A phenylalanine in a loop, just past a pair of aspartates, marks the site on this MaoC-like domain-containing protein from Alcaligenaceae. The binder is an antibody Fv, numbered sequentially along each chain. All structures and binding effects here are computed predictions, not measurements.

Target sequence: MRNTMTQRLEEVSMRVTQADIDIYAELTDDFNPLHVDPAFAATTPMGGTIAHGTLSVNLIWQSLARSLGAAALARIDLDIRFLKPLFAGGAITAGGQPDAAEPDRYEVWVKGADGATLIAGHARLAPITD

Starting Fv: VH: QVQLQESGPGLVKPSETLSLTCTVSGFISSDDQFHWVRQAPGKGLEWLGVIFYPGYTKYNTPFTSRLTISVDTSKNQFSLKLSSVTAADTAVYYCARSHNGRIDHWGQGTLVTVSS VL: EIVLTQSPDFQSVTPKEKVTITCRASQSIKKRLHWYQQKPDQSPKLLIKHRSTLLSGIPSRFSGSGSGTDFTLTINSLEAEDAATYYCQQNLRLPYTFGQGTKLEIK

A model of the two together, with the target as the first chain:
């Protein structure tokens, strides 16, 4: 099951609230006011607080772990791009599928509730050596 | 390893503009925030303001009309301009770096005296 | 603006004694309070981050506690080298602010 590269990854979803962002800031020691200061964030072009990018990337890792097993994560090289911010209160879903052109990797993504892609990239699984 | 060094005139005449530069050595990322903090002789620390990537600024309320903080990323420098100075602006001026508003690196400080 | 008020302003202390410095915020700052040590003619040095986490190389005699509006810095057995001015700082909301400072001197 975990050795087949022909199945879509198990999706992982989360609604990310300001409270979740504040907890993540404590965990990561990243209190950038764009994440944790709504009054300041409202004065910037963002217009509101945004989640830490790594919060969303963690959902890709969870999707990979559920689909391939936690031991496989040590063999994964993740190469992703951040395309759009996640505003506080937004819902996201991480997932992926086998890359049609490359047998040793998945396409991976994080998408918002409206289907917009926030993060896109690839997860390459290194072969197990005998 | 980040190092910060303040430079600029040590003496400024009243009503003129105080101008300082901070040169940053070492790695700089978009996550870095750069602050100016001052300390009048025998007094406590006073936070003046901060500049964020890509150029967002916030100034302490008493200074909003007189203070400008700017950055020159090509030279790894950020600067302070404080207009219309008086003797009350005599202080040691520190430049500083934070990751997220908790200052973890301080320059050596430079004394600026406002006197005629 | 969040005002931080330290107590005491000044204290003369004997080596090996326990020293307690307080910082009170005008409104809740949760755990986003940091402590700095400044020795004479030196730049400030970050001592404790996020209320209670000691930075690497800081002696274990230093500790921090509190949350919300009331915070404490404790030096459990004062050493002569701890004579300095101590500042609290909040980074919950801009503008960031410092306490007025607490100066410790050795008797």
């Amino acid at each position: 099951m975990r050795n087949t590269m022909t199945q879509r990854l198990e999706e992982v979803s989360m609604r990310v609230t300001q409270a979740d962002i504040d907890i993540y800031a404590e965990l990561t020691d990243d209190f950038n006011p764009l994440h944790v200061d709504p009054a300041f964030a409202a004065t910037t072009p963002m217009g509101g607080t945004i989640a830490h990018g790594t919060l969303s990337v963690n959902l890709i890792w969870q999707s990979l772990a559920r689909s391939l097993g936690a031991a496989a994560l040590a063999r994964i090289d993740l190469d992703i791009r951040f395309l759009k911010p996640l505003f506080a209160g937004g819902a996201i879903t991480a997932g992926g599928q086998p890359d049609a052109a490359e047998p040793d990797r998945y396409e991976v993504w994080v998408k918002g509730a409206d289907g917009a892609t926030l993060i896109a990239g690839h997860a390459r699984l290194a072969p197990i050596t005998d | 390893q980040v190092q910060l060094q303040e430079s600029g005139p040590g003496l400024v005449k009243p009503s003129e503009t105080l101008s300082l530069t901070c040169t940053v050595s070492g790695f700089i990322s978009s996550d870095d925030q750069f602050h100016w903090v001052r300390q009048a002789p025998g007094k406590g620390l006073e936070w003046l303001g901060v500049i964020f990537y890509p150029g967002y600024t916030k100034y302490n309320t008493p200074f909003t009309s007189r203070l400008t903080i700017s950055v020159d990323t090509s030279k790894n420098q950020f600067s302070l301009k404080l207009s219309s100075v008086t003797a009350a602006d005599t202080a040691v001026y520190y430049c500083a770096r934070s990751h997220n508003g908790r200052i973890d690196h301080w320059g050596q400080g430079t004394l600026v005296t406002v006197s005629s | 603006e969040i005002v931080l008020t330290q107590s005491p302003d000044f204290q003369s202390v004997t080596p090996k004694e326990k020293v307690t410095i307080t910082c009170r915020a005008s409104q809740s700052i949760k755990k986003r309070l940091h402590w700095y040590q400044q020795k004479p003619d030196q730049s400030p040095k970050l001592l404790i981050k996020h209320r209670s986490t000691l930075l690497s190389g800081i002696p274990s005699r230093f500790s921090g506690s509190g949350s919300g509006t009331d915070f404490t810095l404790t030096i459990n057995s004062l050493e002569a080298e701890d004579a300095a001015t101590y500042y609290c700082q909040q980074n919950l909301r801009l503008p960031y602010t410092f306490g007025q400072g607490t100066k410790l001197e050795i008797k």

In the starting model, which is the first lead, that phenylalanine, target Phe31, lies against heavy Asn100, light Arg32 and light His50. Nearby, target Asp29 forms salt bridges with heavy Arg102 and light Lys49. Target Pro33 and Phe40 offer a nonpolar patch to heavy Phe52 and light Leu94.

The first mutant changes light Leu92 to Arg in CDR-L3, and predicted binding is diminished. The leucine only grazes target Asp37. An arginine might seem a good partner for that acid, but the mutant has no reliable pose, so the contacts leave the loss unexplained.

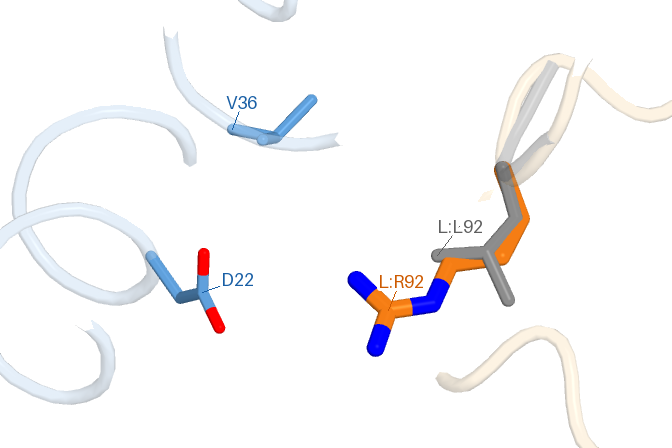
Light Leu92 to Arg is overlaid on the earlier pose near target Asp22 and Val36, with the old side chain gray, the new one orange and the target's residues blue. The close-ups each come from a single predicted structure, whose polar contacts are dashed; the text counts only contacts that most of the models share.

The binder with heavy Tyr56 to His, in CDR-H2, is predicted to underperform the current lead. The tyrosine rests against target Leu34, Thr44 and Pro45, whereas the histidine mutant cannot be placed with confidence. A smaller, more polar ring probably covers this surface less well.

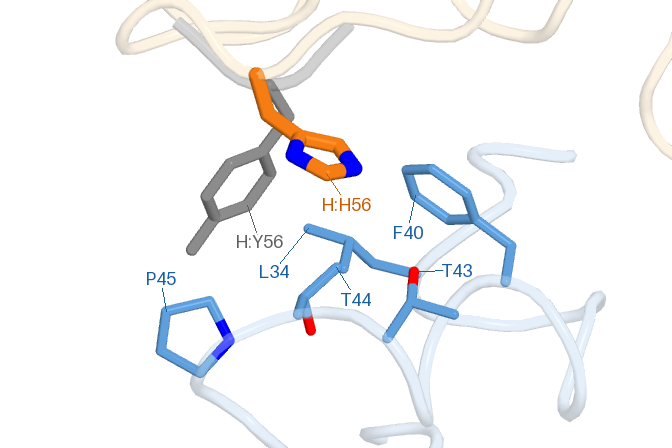
Heavy Tyr56 to His is laid onto the earlier pose beside target Leu34, Phe40, Thr44 and Pro45.

With light Arg32 to Asn, in CDR-L1, the modelled complex seems more loosely bound. The arginine lies against target Phe31, and no dependable pose emerges without it. Its long chain and flat guanidinium group suit an aromatic partner, which asparagine may be too short to reach.

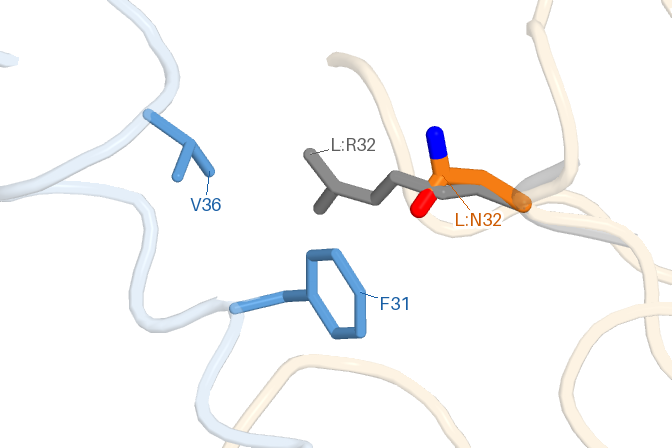
Light Arg32 to Asn is superimposed on the earlier pose with target Phe31 and Val36.

Next comes light Leu94 to Phe, in CDR-L3, which enhances computed binding. Like the leucine, the phenylalanine contacts target Pro33 and Phe40, and its broader ring plausibly fits their rings better. The gain comes even though this model lacks the backbone hydrogen bond from light position 94 to target Asp37, as well as the packing of heavy Tyr56 on target Thr44 and of light Arg93 on target Asp37. This mutant becomes the current lead.

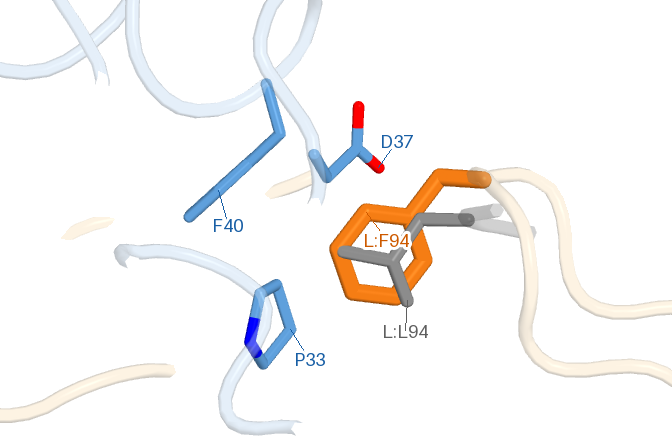
Light Leu94 to Phe is shown with target Pro33, Asp37 and Phe40.

The binder carrying heavy Gln33 to Tyr, in CDR-H1, is expected to bind less well than the current lead. The glutamine just brushes target Asn32 and Pro33, and the mutant's placement is uncertain. There may be too little room here for a rigid aromatic ring.

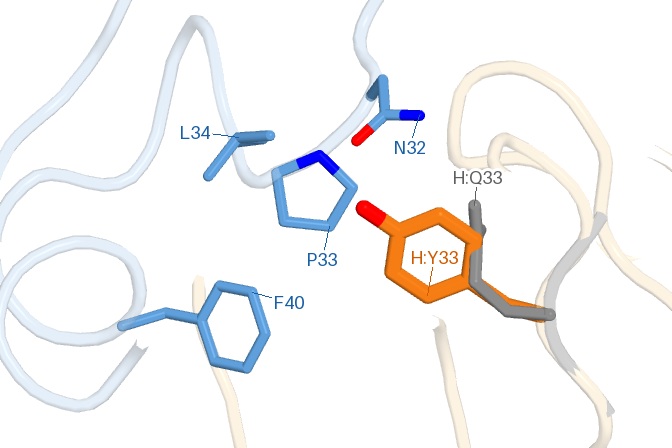
Heavy Gln33 to Tyr is overlaid on the earlier pose near target Asn32, Pro33, Leu34 and Phe40.

With heavy Arg102 to Tyr, in CDR-H3, the predicted complex seems far more loosely bound. The arginine pairs with target Asp29, while the tyrosine mutant finds no convincing pose. A neutral side chain cannot replace that salt bridge, which likely accounts for the loss.

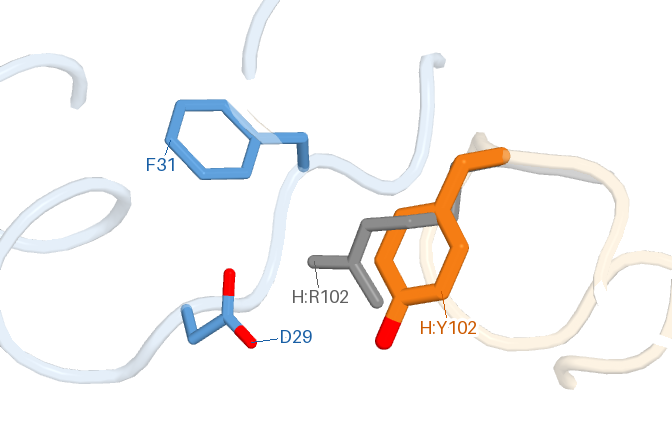
Heavy Arg102 to Tyr is laid onto the earlier pose beside target Asp29 and Phe31.

Here heavy Asp31 to Asn, in CDR-H1, is examined, and predicted binding is greatly enhanced. The aspartate makes only glancing contact with target Asn32. The asparagine settles against that residue and hydrogen bonds to it and to target Asp30. The likely reason is that an amide of nearly the same shape removes a negative charge near an acid and supplies a hydrogen bond donor. Elsewhere, heavy Phe52 gains contact with target Leu34, and heavy Tyr56 regains target Thr44. The change joins light Phe94 in the current lead.

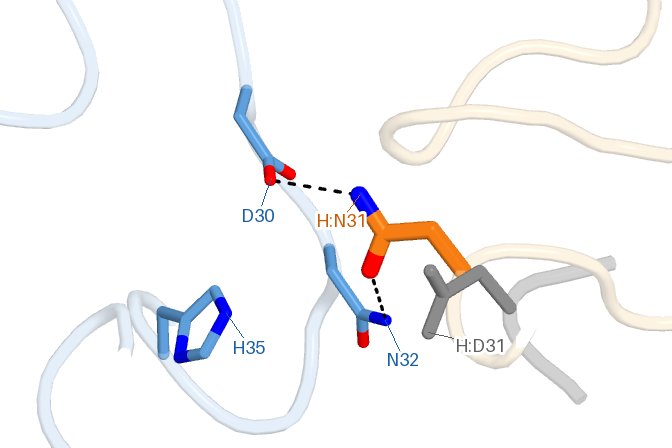
Heavy Asp31 to Asn appears with target Asp30, Asn32 and His35.

The binder with heavy Gly101 to Phe, in CDR-H3, falls far short of the current lead in predicted binding. The glycine skims target Phe31, Asn32 and Pro33. The new ring does lie against the latter two, but heavy Asn31 loses its hydrogen bonds to target Asp30 and Asn32, and heavy Phe52 comes off target Leu34. The added bulk appears to buy local contact by displacing more useful neighbours.

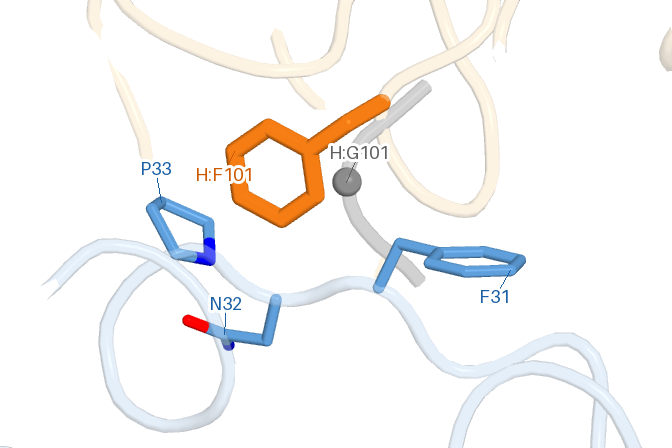
Heavy Gly101 to Phe is drawn with target Phe31, Asn32 and Pro33.

With heavy Asn31 to Pro, the computed complex seems much more loosely bound. The asparagine's hydrogen bonds to target Asp30 and Asn32 give way to a model with no trustworthy pose. Proline has no donor to offer, and its constrained backbone may also distort CDR-H1.

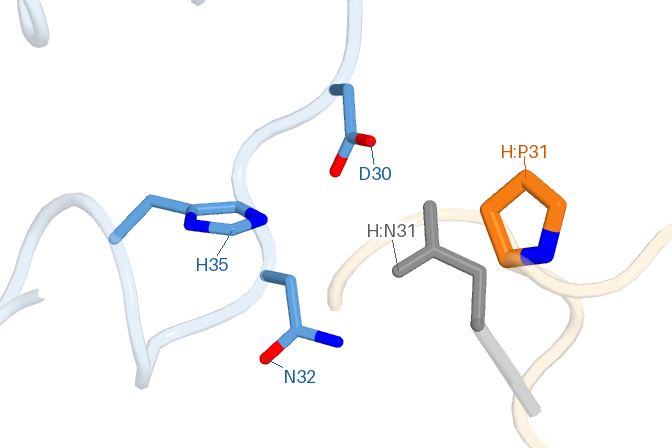
Heavy Asn31 to Pro is shown near target Asp30, Asn32 and His35.

The next mutant changes heavy Tyr53 to Arg in CDR-H2, and predicted binding is enhanced. Neither residue keeps a consistent contact with the target, although heavy Tyr56 recovers the contact with target Leu34 that it has in the starting model. Direct contacts do not explain the gain; a shift in the loop, or added positive charge near an acidic site, might. The change is carried into the current lead.

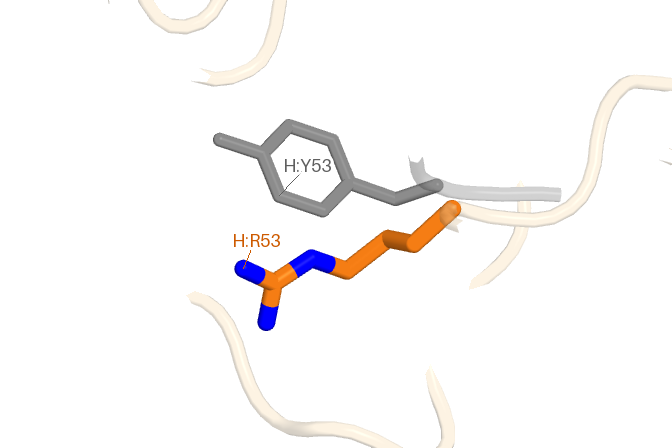
Heavy Tyr53 to Arg is shown with no target residue close enough to draw.

The binder with light Phe94 to Thr is predicted to underperform the current lead by a wide margin. In that lead, the phenylalanine covers target Pro33 and Phe40, and its backbone hydrogen bond to target Asp37 is present again. The threonine mutant has no reliable placement, probably because a small polar side chain leaves the nonpolar patch uncovered.

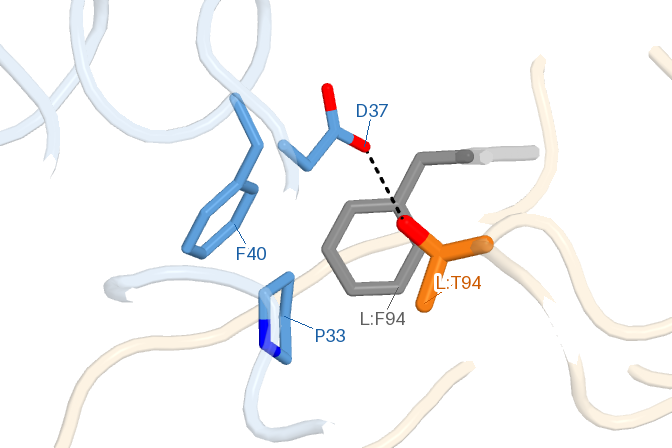
Light Phe94 to Thr appears beside target Pro33, Asp37 and Phe40.

With heavy Asn31 to Asp, which restores the starting residue, the modelled complex seems more loosely bound. In place of hydrogen bonds to target Asp30 and Asn32, a carboxylate now sits close to the like charge of Asp30. This supports the inference that the position needs a neutral donor as well as the right shape.

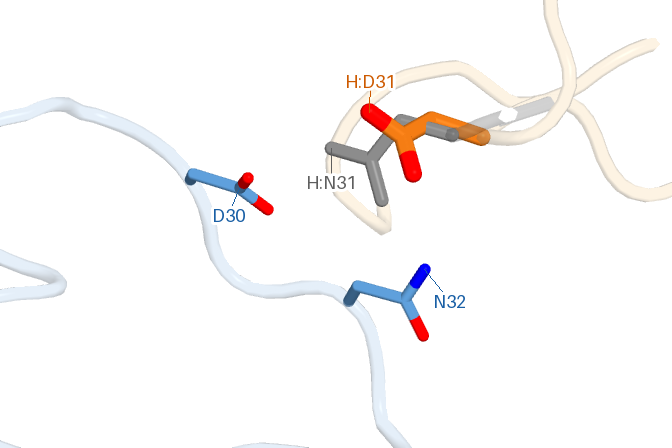
Heavy Asn31 to Asp is drawn with target Asp30 and Asn32.

Here the change is heavy Arg102 to Pro, and computed binding is greatly diminished. The salt bridge to target Asp29 disappears, and the proline makes no lasting contact. Heavy Asn100 gains a hydrogen bond to target Asp30 and contact with target Asn32, and light Lys31 pairs with target Glu26. However, heavy Asn31 loses its hydrogen bonds, and heavy Phe52 leaves target Leu34. Since tyrosine also fares badly here, the missing charge is the likely common cause, perhaps compounded by proline reshaping the loop.

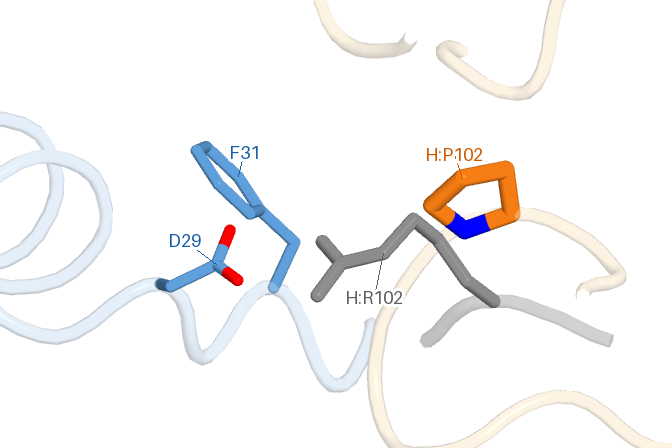
Heavy Arg102 to Pro is shown with target Asp29 and Phe31.

The binder with heavy Asn100 to Asp, in CDR-H3, is expected to bind far more weakly than the current lead. In that lead, the asparagine hydrogen bonds to the backbone of target Asp29, rests against target Asp30 and shares a backbone-to-backbone hydrogen bond with target Phe31. The mutant cannot be confidently positioned. Aspartate removes the side-chain donor and would bring negative charge up to both target acids, which probably repel it.

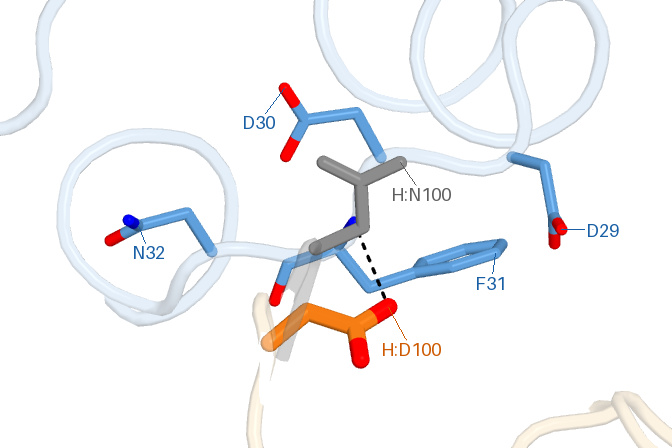
Heavy Asn100 to Asp appears with target Asp29, Asp30, Phe31 and Asn32.

The best design overall combines light Leu94 to Phe, heavy Asp31 to Asn and heavy Tyr53 to Arg. It is predicted to bind far better than the starting Fv, with moderate confidence in its modelled interface.

Final Fv: VH: QVQLQESGPGLVKPSETLSLTCTVSGFISSNDQFHWVRQAPGKGLEWLGVIFRPGYTKYNTPFTSRLTISVDTSKNQFSLKLSSVTAADTAVYYCARSHNGRIDHWGQGTLVTVSS VL: EIVLTQSPDFQSVTPKEKVTITCRASQSIKKRLHWYQQKPDQSPKLLIKHRSTLLSGIPSRFSGSGSGTDFTLTINSLEAEDAATYYCQQNLRFPYTFGQGTKLEIK

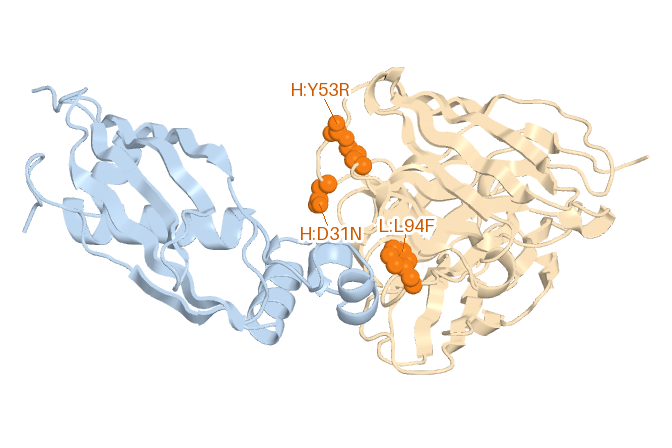
The whole final complex shows the target in pale blue and the binder in pale orange, with side chains that differ from the start as orange spheres.

Against this target, the predictions favor positive charge and neutral donors facing the acidic loop. Heavy Arg102 and the untested light Lys49 pair with target Asp29, while asparagines at heavy 31 and 100 hydrogen bond along the stretch from target Asp29 to Asn32. On the nonpolar surface they favor broad side chains: phenylalanine at light 94 over target Pro33 and Phe40, a patch shared with the untested heavy Phe52; tyrosine at heavy 56 against target Leu34 and Thr44 to Met46; and arginine at light 32 along target Phe31. Arginine at heavy 53 is also preferred, apparently through an indirect effect.

The predictions disfavor acids at heavy 31 and 100, proline at heavy 31, and neutral replacements at heavy 102. They also argue against smaller side chains at light 32, light 94 and heavy 56, and against filling lightly touching positions with aromatic rings, at heavy 33 and 101, or with arginine, at light 92.